Engineer: The target is the addiction module toxin RelE from Bdellovibrionales, possibly a single domain of it: MNHVVWNQKVLKELRSFPEEVKDQLGFLIYRLQLGENVGMPQSRSMSSLGMGCHELRVKDKSGIFRVFYYLKIKDKVLIFHAFQKKTEKTSAKDLEQGKKNLKEMLNEKV

The starting antibody Fv is: VH: EVQLVESGGGLVQPGGSLRLSCAASGFTFSSFPMHWVRQSPGKGLEWVARIIVILEGVRYADSVKGRFTISADTSKNTAYLQMNSLRAEDTAIYYCSRASKNAYRTLEYWGQGTLVTVSS VL: DIQMTQSPILLSASVGDRVTITCRASQDISNKLAWYQQRTNGSPRLLIYSASTLQSGVPSRFSGSRSGTDFTLTISSLQPEDEADYYCQQAYSPRATFGAGTKVEIK

Predicted complex (target, then binder):
Amino acid sequence: MNHVVWNQKVLKELRSFPEEVKDQLGFLIYRLQLGENVGMPQSRSMSSLGMGCHELRVKDKSGIFRVFYYLKIKDKVLIFHAFQKKTEKTSAKDLEQGKKNLKEMLNEKV
Amino acid sequence: EVQLVESGGGLVQPGGSLRLSCAASGFTFSSFPMHWVRQSPGKGLEWVARIIVILEGVRYADSVKGRFTISADTSKNTAYLQMNSLRAEDTAIYYCSRASKNAYRTLEYWGQGTLVTVSS
Amino acid sequence: DIQMTQSPILLSASVGDRVTITCRASQDISNKLAWYQQRTNGSPRLLIYSASTLQSGVPSRFSGSRSGTDFTLTISSLQPEDEADYYCQQAYSPRATFGAGTKVEIK
């Protein structure tokens, strides 16, 4: 069973998402906590963020939502960025914010 | 040791309201989904609602959607079921349950239950 | 919703007997099935998850199996304390559903 570690700003953002989105994301994160591998279409690897980085993928009536998570620490899942997509491509701003958040979490000795 | 203790059941007239509580201890409350399941005489077990506590992700059975609200207060380690517009068919023993650490949507720990009777 | 059809409704057996309870899902549910025991005046107790995995603390005389959409709970040698109601539950969909139950009585 994995310990889920949250970036606190990201947890606040996640809680602001629509009800159906929170339900779907919460379930997927719980599957990660149980040690399950979550694959396409609900999760994919994110090589642009670096080794061990992945994204959860959720869509509902209100839009498309993404959550970045990191798996390279034994028995841990680091949730380090969350956003609603505004374009078909993930924006450079979200990628850079994700990289910054992950660096901060790793430097805090998770 | 994991413990779940339901309270708030009682006798209520049709159309009335009750709030059930599920006090939890012995585990990290925010880390596990919490469920309500009811059991009526002769009907067996019926799942009612689930909350994924940390994100407040909720889901309901069709039979209670719009009338019941599941919630949680992490500062009190307590899950709640607010039951409005109660009907005779809502009469049951209501259990809270914690999700399994081994398999999702599987119910590992159960409280003792609290009886709700909806009658004129 | 996924219907769970459980049989028999009532089973009467002697201590030491091999007891088999079946549960059929109305569609494929993979191995996402749990079995529960409920003694008189008690709360449900998880016995088996993922169709065949024994919950910690449950005696090894209990076992579960799957063949397609048919699931079986077996008690290899019935004990007096096994007198109870038994329920299956699918864990495949977000809306869990239970079988109607099987009452196991000791002769």

How does it sit?

Analyst: All structures and outcomes here are computed, not measured. H: and L: mark the binder's heavy and light chains, each numbered sequentially; unprefixed residues are the target's.

The heavy chain covers a mostly helical patch. In CDR-H2, H:Ile54 and H:Leu55 lie against Trp6 and nearby leucines, while H:Arg50 and H:Arg59 form salt bridges to Asp23. In CDR-H3, H:Tyr104 rests across Phe27 and Tyr30.

Engineer: What does H:p.Gly57Arg/H:p.Ala99Tyr do? The glycine grazes Lys22 and Asp23, and the alanine meets Tyr30.

Analyst: The predicted effect is strongly negative. No reliable pose emerges, perhaps because these sites lack room for large side chains.

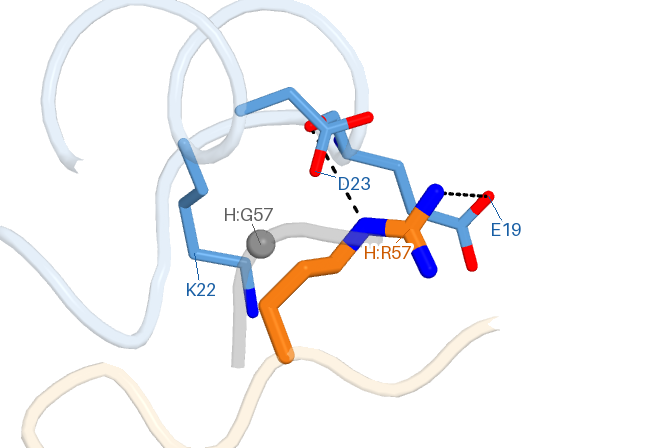
H:p.Gly57Arg near Glu19, Lys22 and Asp23, with the old side chain gray, the new orange and target residues blue. Each close-up shows one of several predicted models, with close polar atoms joined by dashes; the discussion ignores those that don't recur across predictions.

Engineer: And H:p.Ile54Val/H:p.Gly57Arg/H:p.Tyr104Asp/H:p.Arg105Phe? The isoleucine touches Trp6, Leu11 and Arg15, the tyrosine spans Phe27, Tyr30, Arg31, Leu34 and Glu36, and H:Arg105 meets Phe27.

Analyst: This variant is far inferior by the score and cannot be placed confidently. Swapping a broad ring for a small acid plausibly costs packing, though no mutation is isolated.

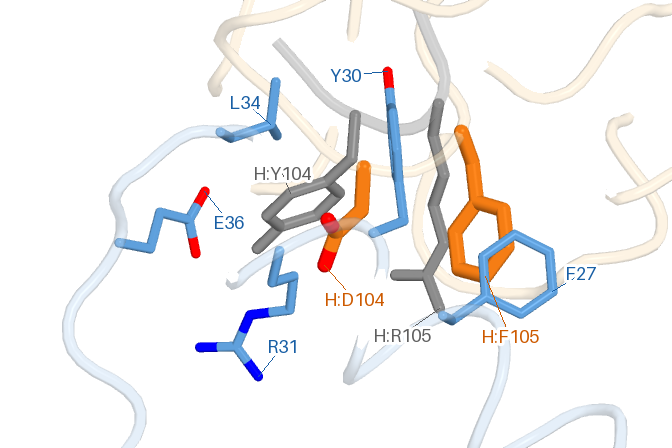
H:p.Tyr104Asp/H:p.Arg105Phe beside Phe27 and Tyr30.

Engineer: H:p.Arg59Asp/H:p.Arg105Met changes the arginine bridging Glu20 and Asp23, and the one against Phe27.

Analyst: The calculation disfavors it. Methionine keeps the Phe27 contact, but H:Asp59 sits close to Asp23, probably turning attraction into repulsion.

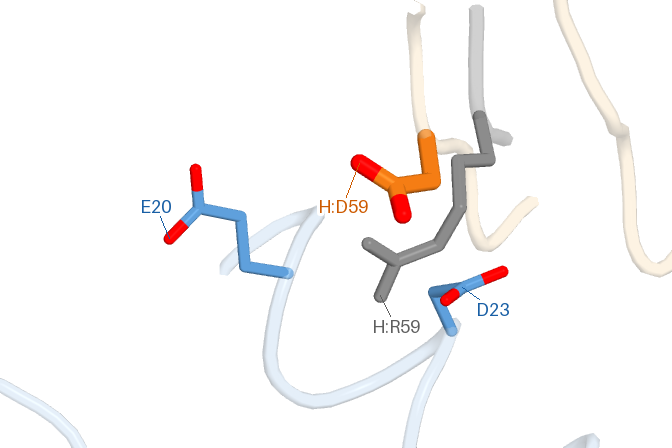
H:p.Arg59Asp with Glu20 and Asp23.

Engineer: What about H:p.Gly57Thr/H:p.Tyr104Phe, at the glycine near Lys22 and that wide-reaching tyrosine?

Analyst: Its predicted effect is negative. Threonine hydrogen-bonds to Glu19 and leans on Lys22, but phenylalanine retains only Phe27 and Tyr30. The tyrosine's hydroxyl may extend its reach.

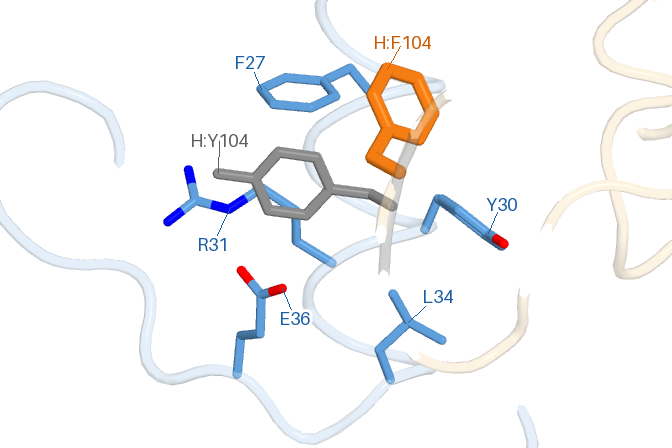
H:p.Tyr104Phe among Phe27, Tyr30, Arg31, Leu34 and Glu36.

Engineer: H:p.Arg50Phe/H:p.Arg105Lys replaces partners of Asp23 and Phe27, respectively.

Analyst: It is inferior by the score. Both new residues touch Phe27, which apparently cannot repay the lost Asp23 salt bridge.

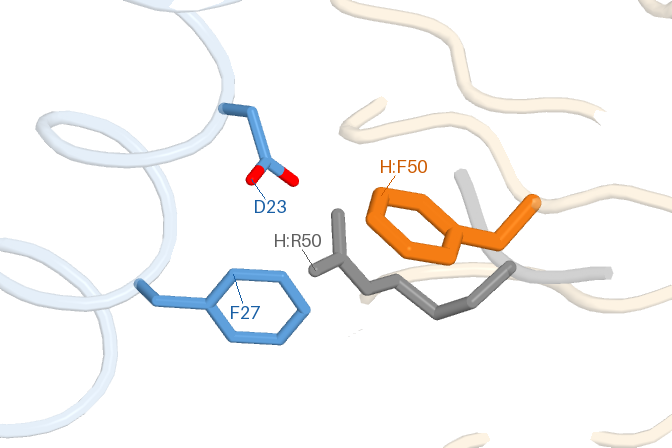
H:p.Arg50Phe near Asp23 and Phe27.

Engineer: How does H:p.Leu55Ala/H:p.Ser100Arg fare? The leucine nestles among Trp6, Leu14, Leu25 and Gly26; the serine's backbone hydrogen-bonds to Tyr30.

Analyst: It is heavily disfavored by the calculation, with no dependable pose. Alanine probably leaves that hydrophobic hollow unfilled, and arginine may crowd Tyr30.

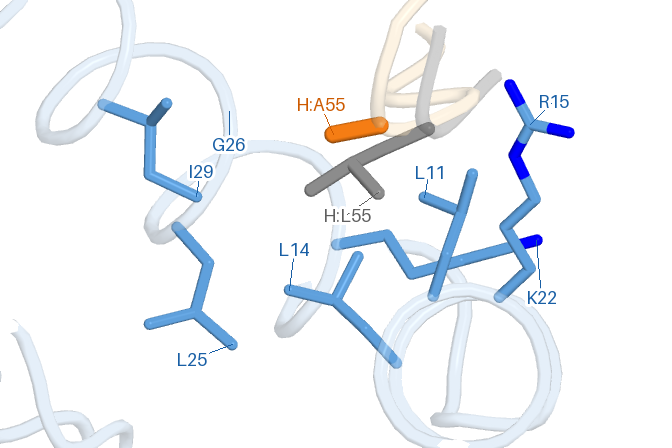
H:p.Leu55Ala facing Leu14, Leu25 and Gly26.

Engineer: In H:p.Pro33Ala/H:p.Tyr104Leu, both original residues contact Tyr30.

Analyst: The predicted effect is negative. Alanine makes no lasting contact, leucine reaches only Phe27, Tyr30 and Arg31, and H:Ser31 loses its backbone bond to Gln33. Thinner coverage of this helix is a likely cause.

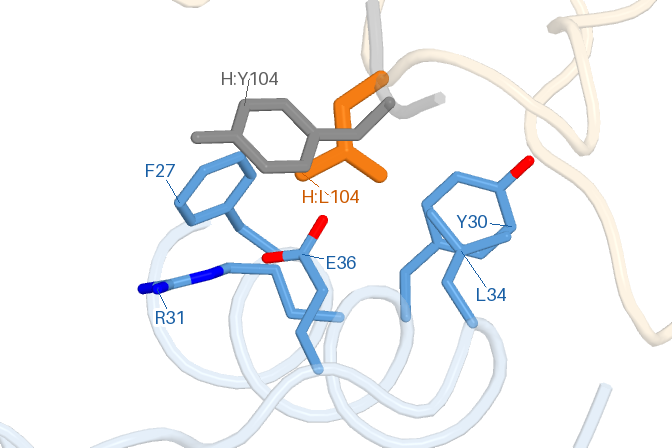
H:p.Tyr104Leu beside Phe27, Tyr30 and Arg31.

Engineer: And H:p.Leu55Pro/H:p.Arg105Lys, at the leucine in the hollow and the arginine on Phe27?

Analyst: It is far inferior by the score, and its placement is uncertain. Proline is shorter than leucine and restricts the backbone, so it may distort CDR-H2.

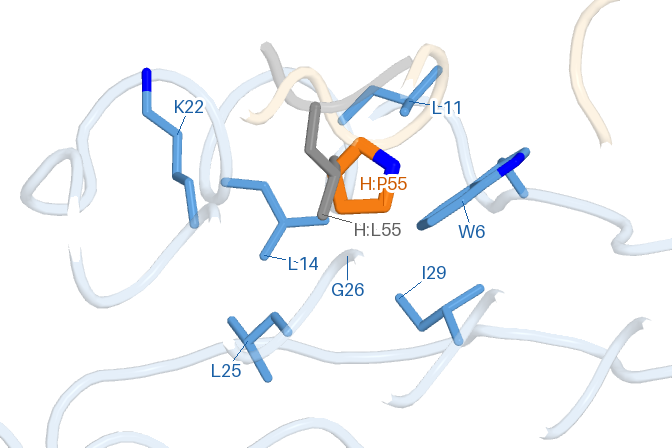
H:p.Leu55Pro with Trp6, Leu14 and Leu25.

Engineer: H:p.Ser100Val/H:p.Tyr104Arg alters the serine bonded to Tyr30 and the ring lying over it.

Analyst: The calculation strongly disfavors it. The binder shifts: H:Arg104 keeps Phe27 but forms a salt bridge with Asp23, while valine only brushes Tyr30. A new charge pair seems a poor trade for the hold on Tyr30.

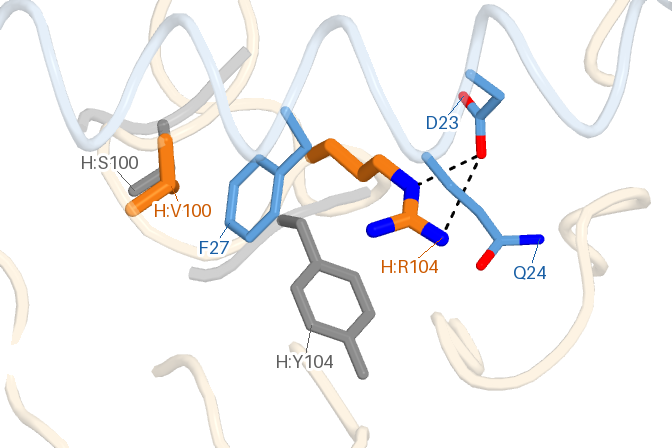
H:p.Ser100Val/H:p.Tyr104Arg near Asp23, Gln24 and Phe27, with the old binder superimposed on the new pose.

Engineer: What about H:p.Glu56Leu/H:p.Lys101Phe? The glutamate skims Glu19 and Lys22, and the lysine touches Met1.

Analyst: The predicted effect is positive, making this the baseline. H:Leu56 lies against Arg15, and its backbone bonds to Lys22. H:Phe101 covers Met1, Gln33 and Leu34. Backbone bonds also form from H:Val58 to Glu19 and H:Tyr104 to Tyr30, though some packing goes, including H:Pro33 on Tyr30. Added nonpolar contact at either mutated site probably helps.

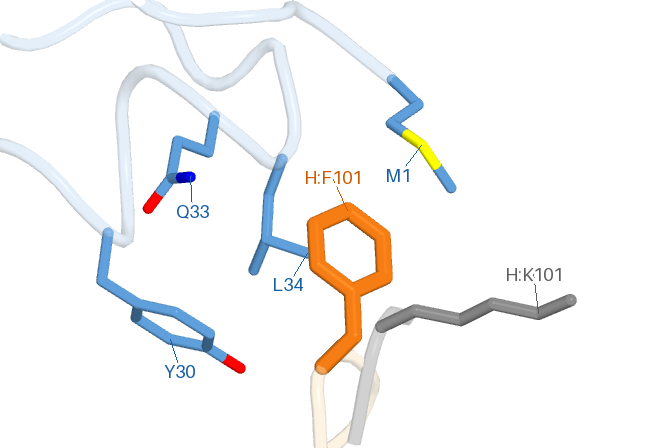
H:p.Lys101Phe among Met1, Gln33 and Leu34.

Engineer: From there, H:p.Gly57Leu/H:p.Phe101Leu changes the glycine skirting Glu19 and Lys22, and the ring against Leu34.

Analyst: It is far inferior by the score, with no trustworthy pose. Crowding at H:57 or losing the ring's broad surface could be responsible.

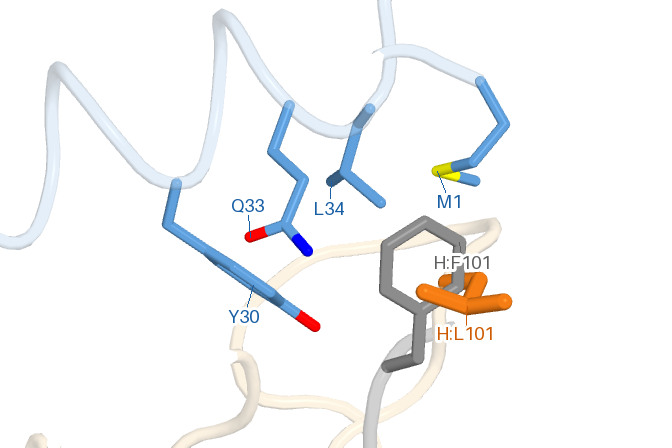
H:p.Phe101Leu near Met1, Gln33 and Leu34.

Engineer: Consider H:p.Ser31Pro/H:p.Leu55Phe/H:p.Phe101Met/H:p.Tyr104Phe. The serine now grazes Gln33, the leucine meets Leu14, Lys22 and Leu25, and the two rings cover Met1, Phe27, Tyr30, Gln33 and Leu34.

Analyst: The predicted effect is strongly negative. The pose moves, with proline on Ile29 and Tyr30 and H:Phe55 adding Trp6 and Gly26. Methionine misses Met1 and Gln33, and H:Phe104 leaves Tyr30 for Asp23 and Gln24. Displacing CDR-H3 may outweigh the added contacts.

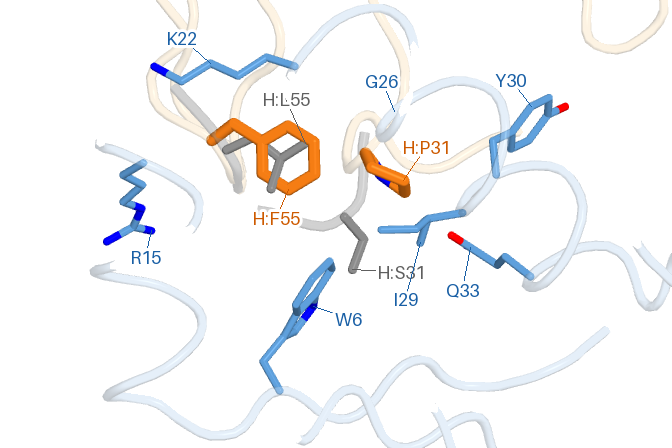
H:p.Ser31Pro/H:p.Leu55Phe with Trp6, Ile29 and Tyr30.

Engineer: And H:p.Leu55Phe/H:p.Leu56Asp, at the leucines in the hollow and against Arg15?

Analyst: It is heavily disfavored by the calculation. Phenylalanine adds Trp6 and Arg15, while aspartate keeps only the backbone bond to Lys22. The ring may fit poorly despite touching more, or burying part of the acid may be costly.

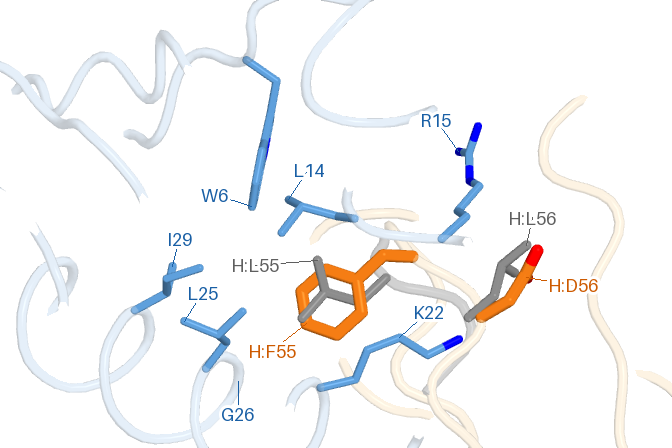
H:p.Leu55Phe/H:p.Leu56Asp beside Trp6, Arg15 and Lys22.

Engineer: H:p.Gly57Asn/H:p.Arg59Ser replaces the glycine near Glu19 and the arginine pairing with Glu20 and Asp23.

Analyst: This variant is far inferior by the score. Asparagine hydrogen-bonds to Glu19 and touches Lys22 and Asp23, but serine finds no stable partner. The lost salt bridges probably matter, and glycine's flexibility may too.

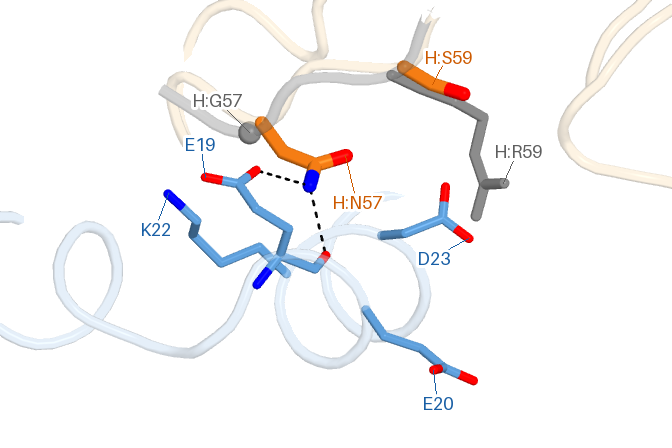
H:p.Gly57Asn/H:p.Arg59Ser facing Glu19, Glu20 and Asp23.

Engineer: How about H:p.Ile54Phe/H:p.Asn102Glu? The isoleucine touches Trp6 and bonds to Arg15 through its backbone; the asparagine brushes Tyr30.

Analyst: The calculation favors it, and it becomes the baseline. Phenylalanine keeps both contacts and adds Ile29, while glutamate stays peripheral. Fuller hydrophobic packing is a plausible reason, though the mutations are not separated.

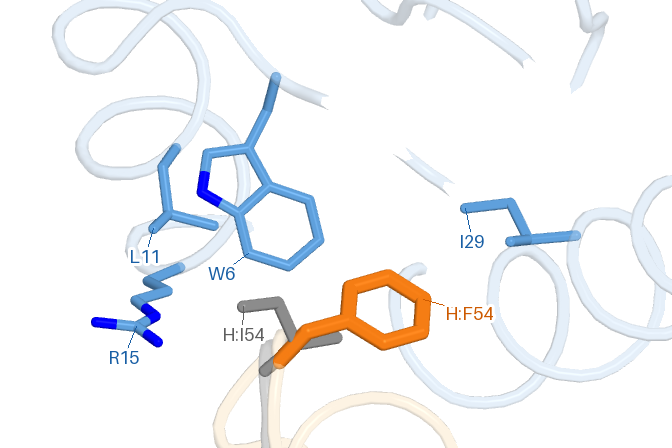
H:p.Ile54Phe among Trp6, Arg15 and Ile29.

Engineer: In H:p.Ala99Asp/L:p.Pro94Val, the alanine now has no persistent contact, and the CDR-L3 proline just reaches Asp23.

Analyst: The predicted effect is about neutral, so the baseline stays. Aspartate finds no partner, and valine only grazes Asp23.

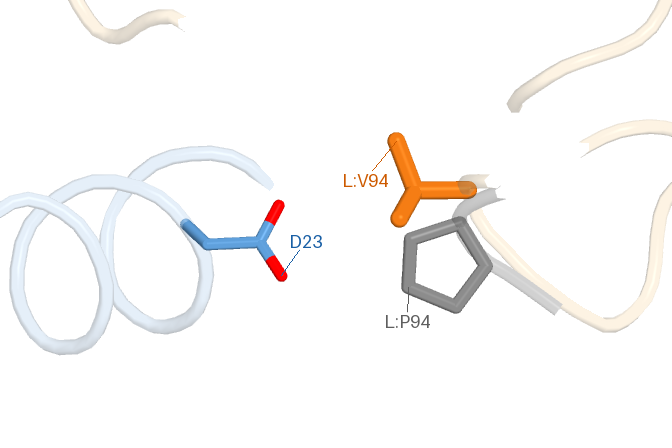
L:p.Pro94Val beside Asp23.

Engineer: H:p.Pro33Asn/H:p.Ala99Asp/L:p.Pro94Val/L:p.Ala96Val combines that pair with two more sites lacking steady target contact.

Analyst: It is superior by the score, and all four mutations enter the baseline. L:Val94 now rests against Asp23, and the other three remain unengaged. The H:Leu56 bond to Lys22 and the H:Arg59 bridge to Glu20 disappear. Since the pair alone is neutral, at least one added mutation seems needed, but the contacts don't explain the gain.

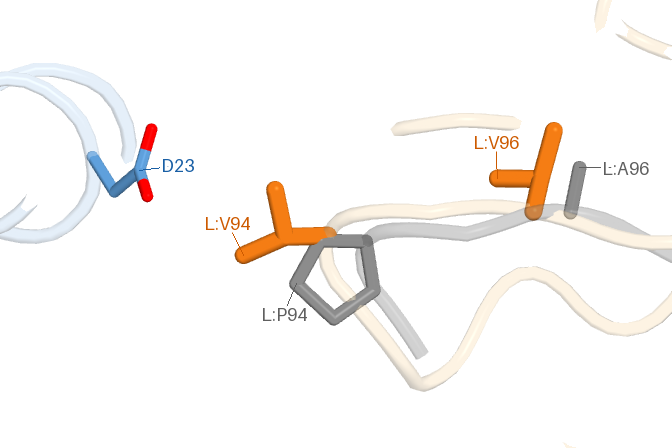
L:p.Pro94Val/L:p.Ala96Val near Asp23.

Engineer: What of H:p.Arg50Tyr/H:p.Glu102Met? The arginine pairs with Asp23, and the glutamate skims Tyr30.

Analyst: The calculation disfavors it. Tyrosine hydrogen-bonds to Asp23, and methionine stays marginal. A neutral hydrogen bond probably cannot replace the salt bridge.

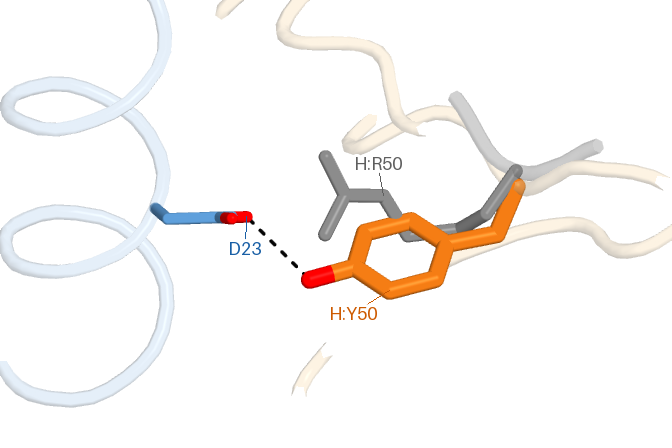
H:p.Arg50Tyr facing Asp23.

Engineer: Which design is best overall?

Analyst: The one carrying H:p.Pro33Asn/H:p.Ile54Phe/H:p.Glu56Leu/H:p.Ala99Asp/H:p.Lys101Phe/H:p.Asn102Glu/L:p.Pro94Val/L:p.Ala96Val. It is far superior to the start by the score, with a confidently predicted interface. Its sequence is: VH: EVQLVESGGGLVQPGGSLRLSCAASGFTFSSFNMHWVRQSPGKGLEWVARIIVFLLGVRYADSVKGRFTISADTSKNTAYLQMNSLRAEDTAIYYCSRDSFEAYRTLEYWGQGTLVTVSS VL: DIQMTQSPILLSASVGDRVTITCRASQDISNKLAWYQQRTNGSPRLLIYSASTLQSGVPSRFSGSRSGTDFTLTISSLQPEDEADYYCQQAYSVRVTFGAGTKVEIK

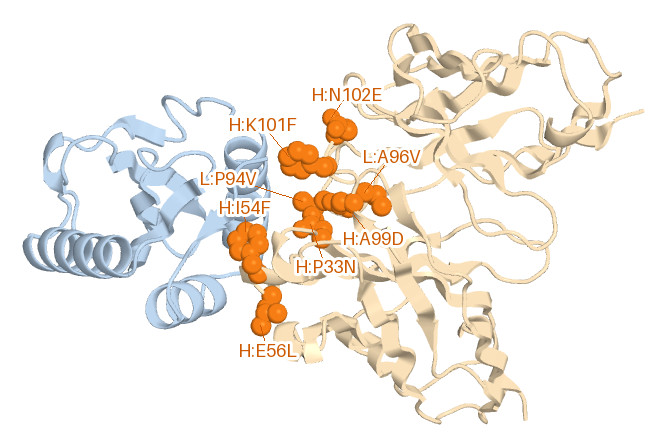
The final complex, with the target pale blue, the binder pale orange and side chains differing from the start as orange spheres.

Engineer: So what does this target want from a binder?

Analyst: The predictions favor three anchors. Acidic Asp23 takes positive partners, H:Arg50 and H:Arg59. The surface around Trp6, Leu14, Arg15, Leu25 and Ile29 takes nonpolar ones: a ring at H:54 and leucines at H:55 and H:56. The stretch from Phe27 to Leu34 takes the aromatic H:Phe101 and H:Tyr104, supported by backbone hydrogen bonds to Tyr30.

They disfavor variants that remove either arginine, resize H:Leu55, replace H:Tyr104 or give H:Gly57 a side chain, even when new contacts appear. Because the mutations come in groups, each single-position preference remains an inference.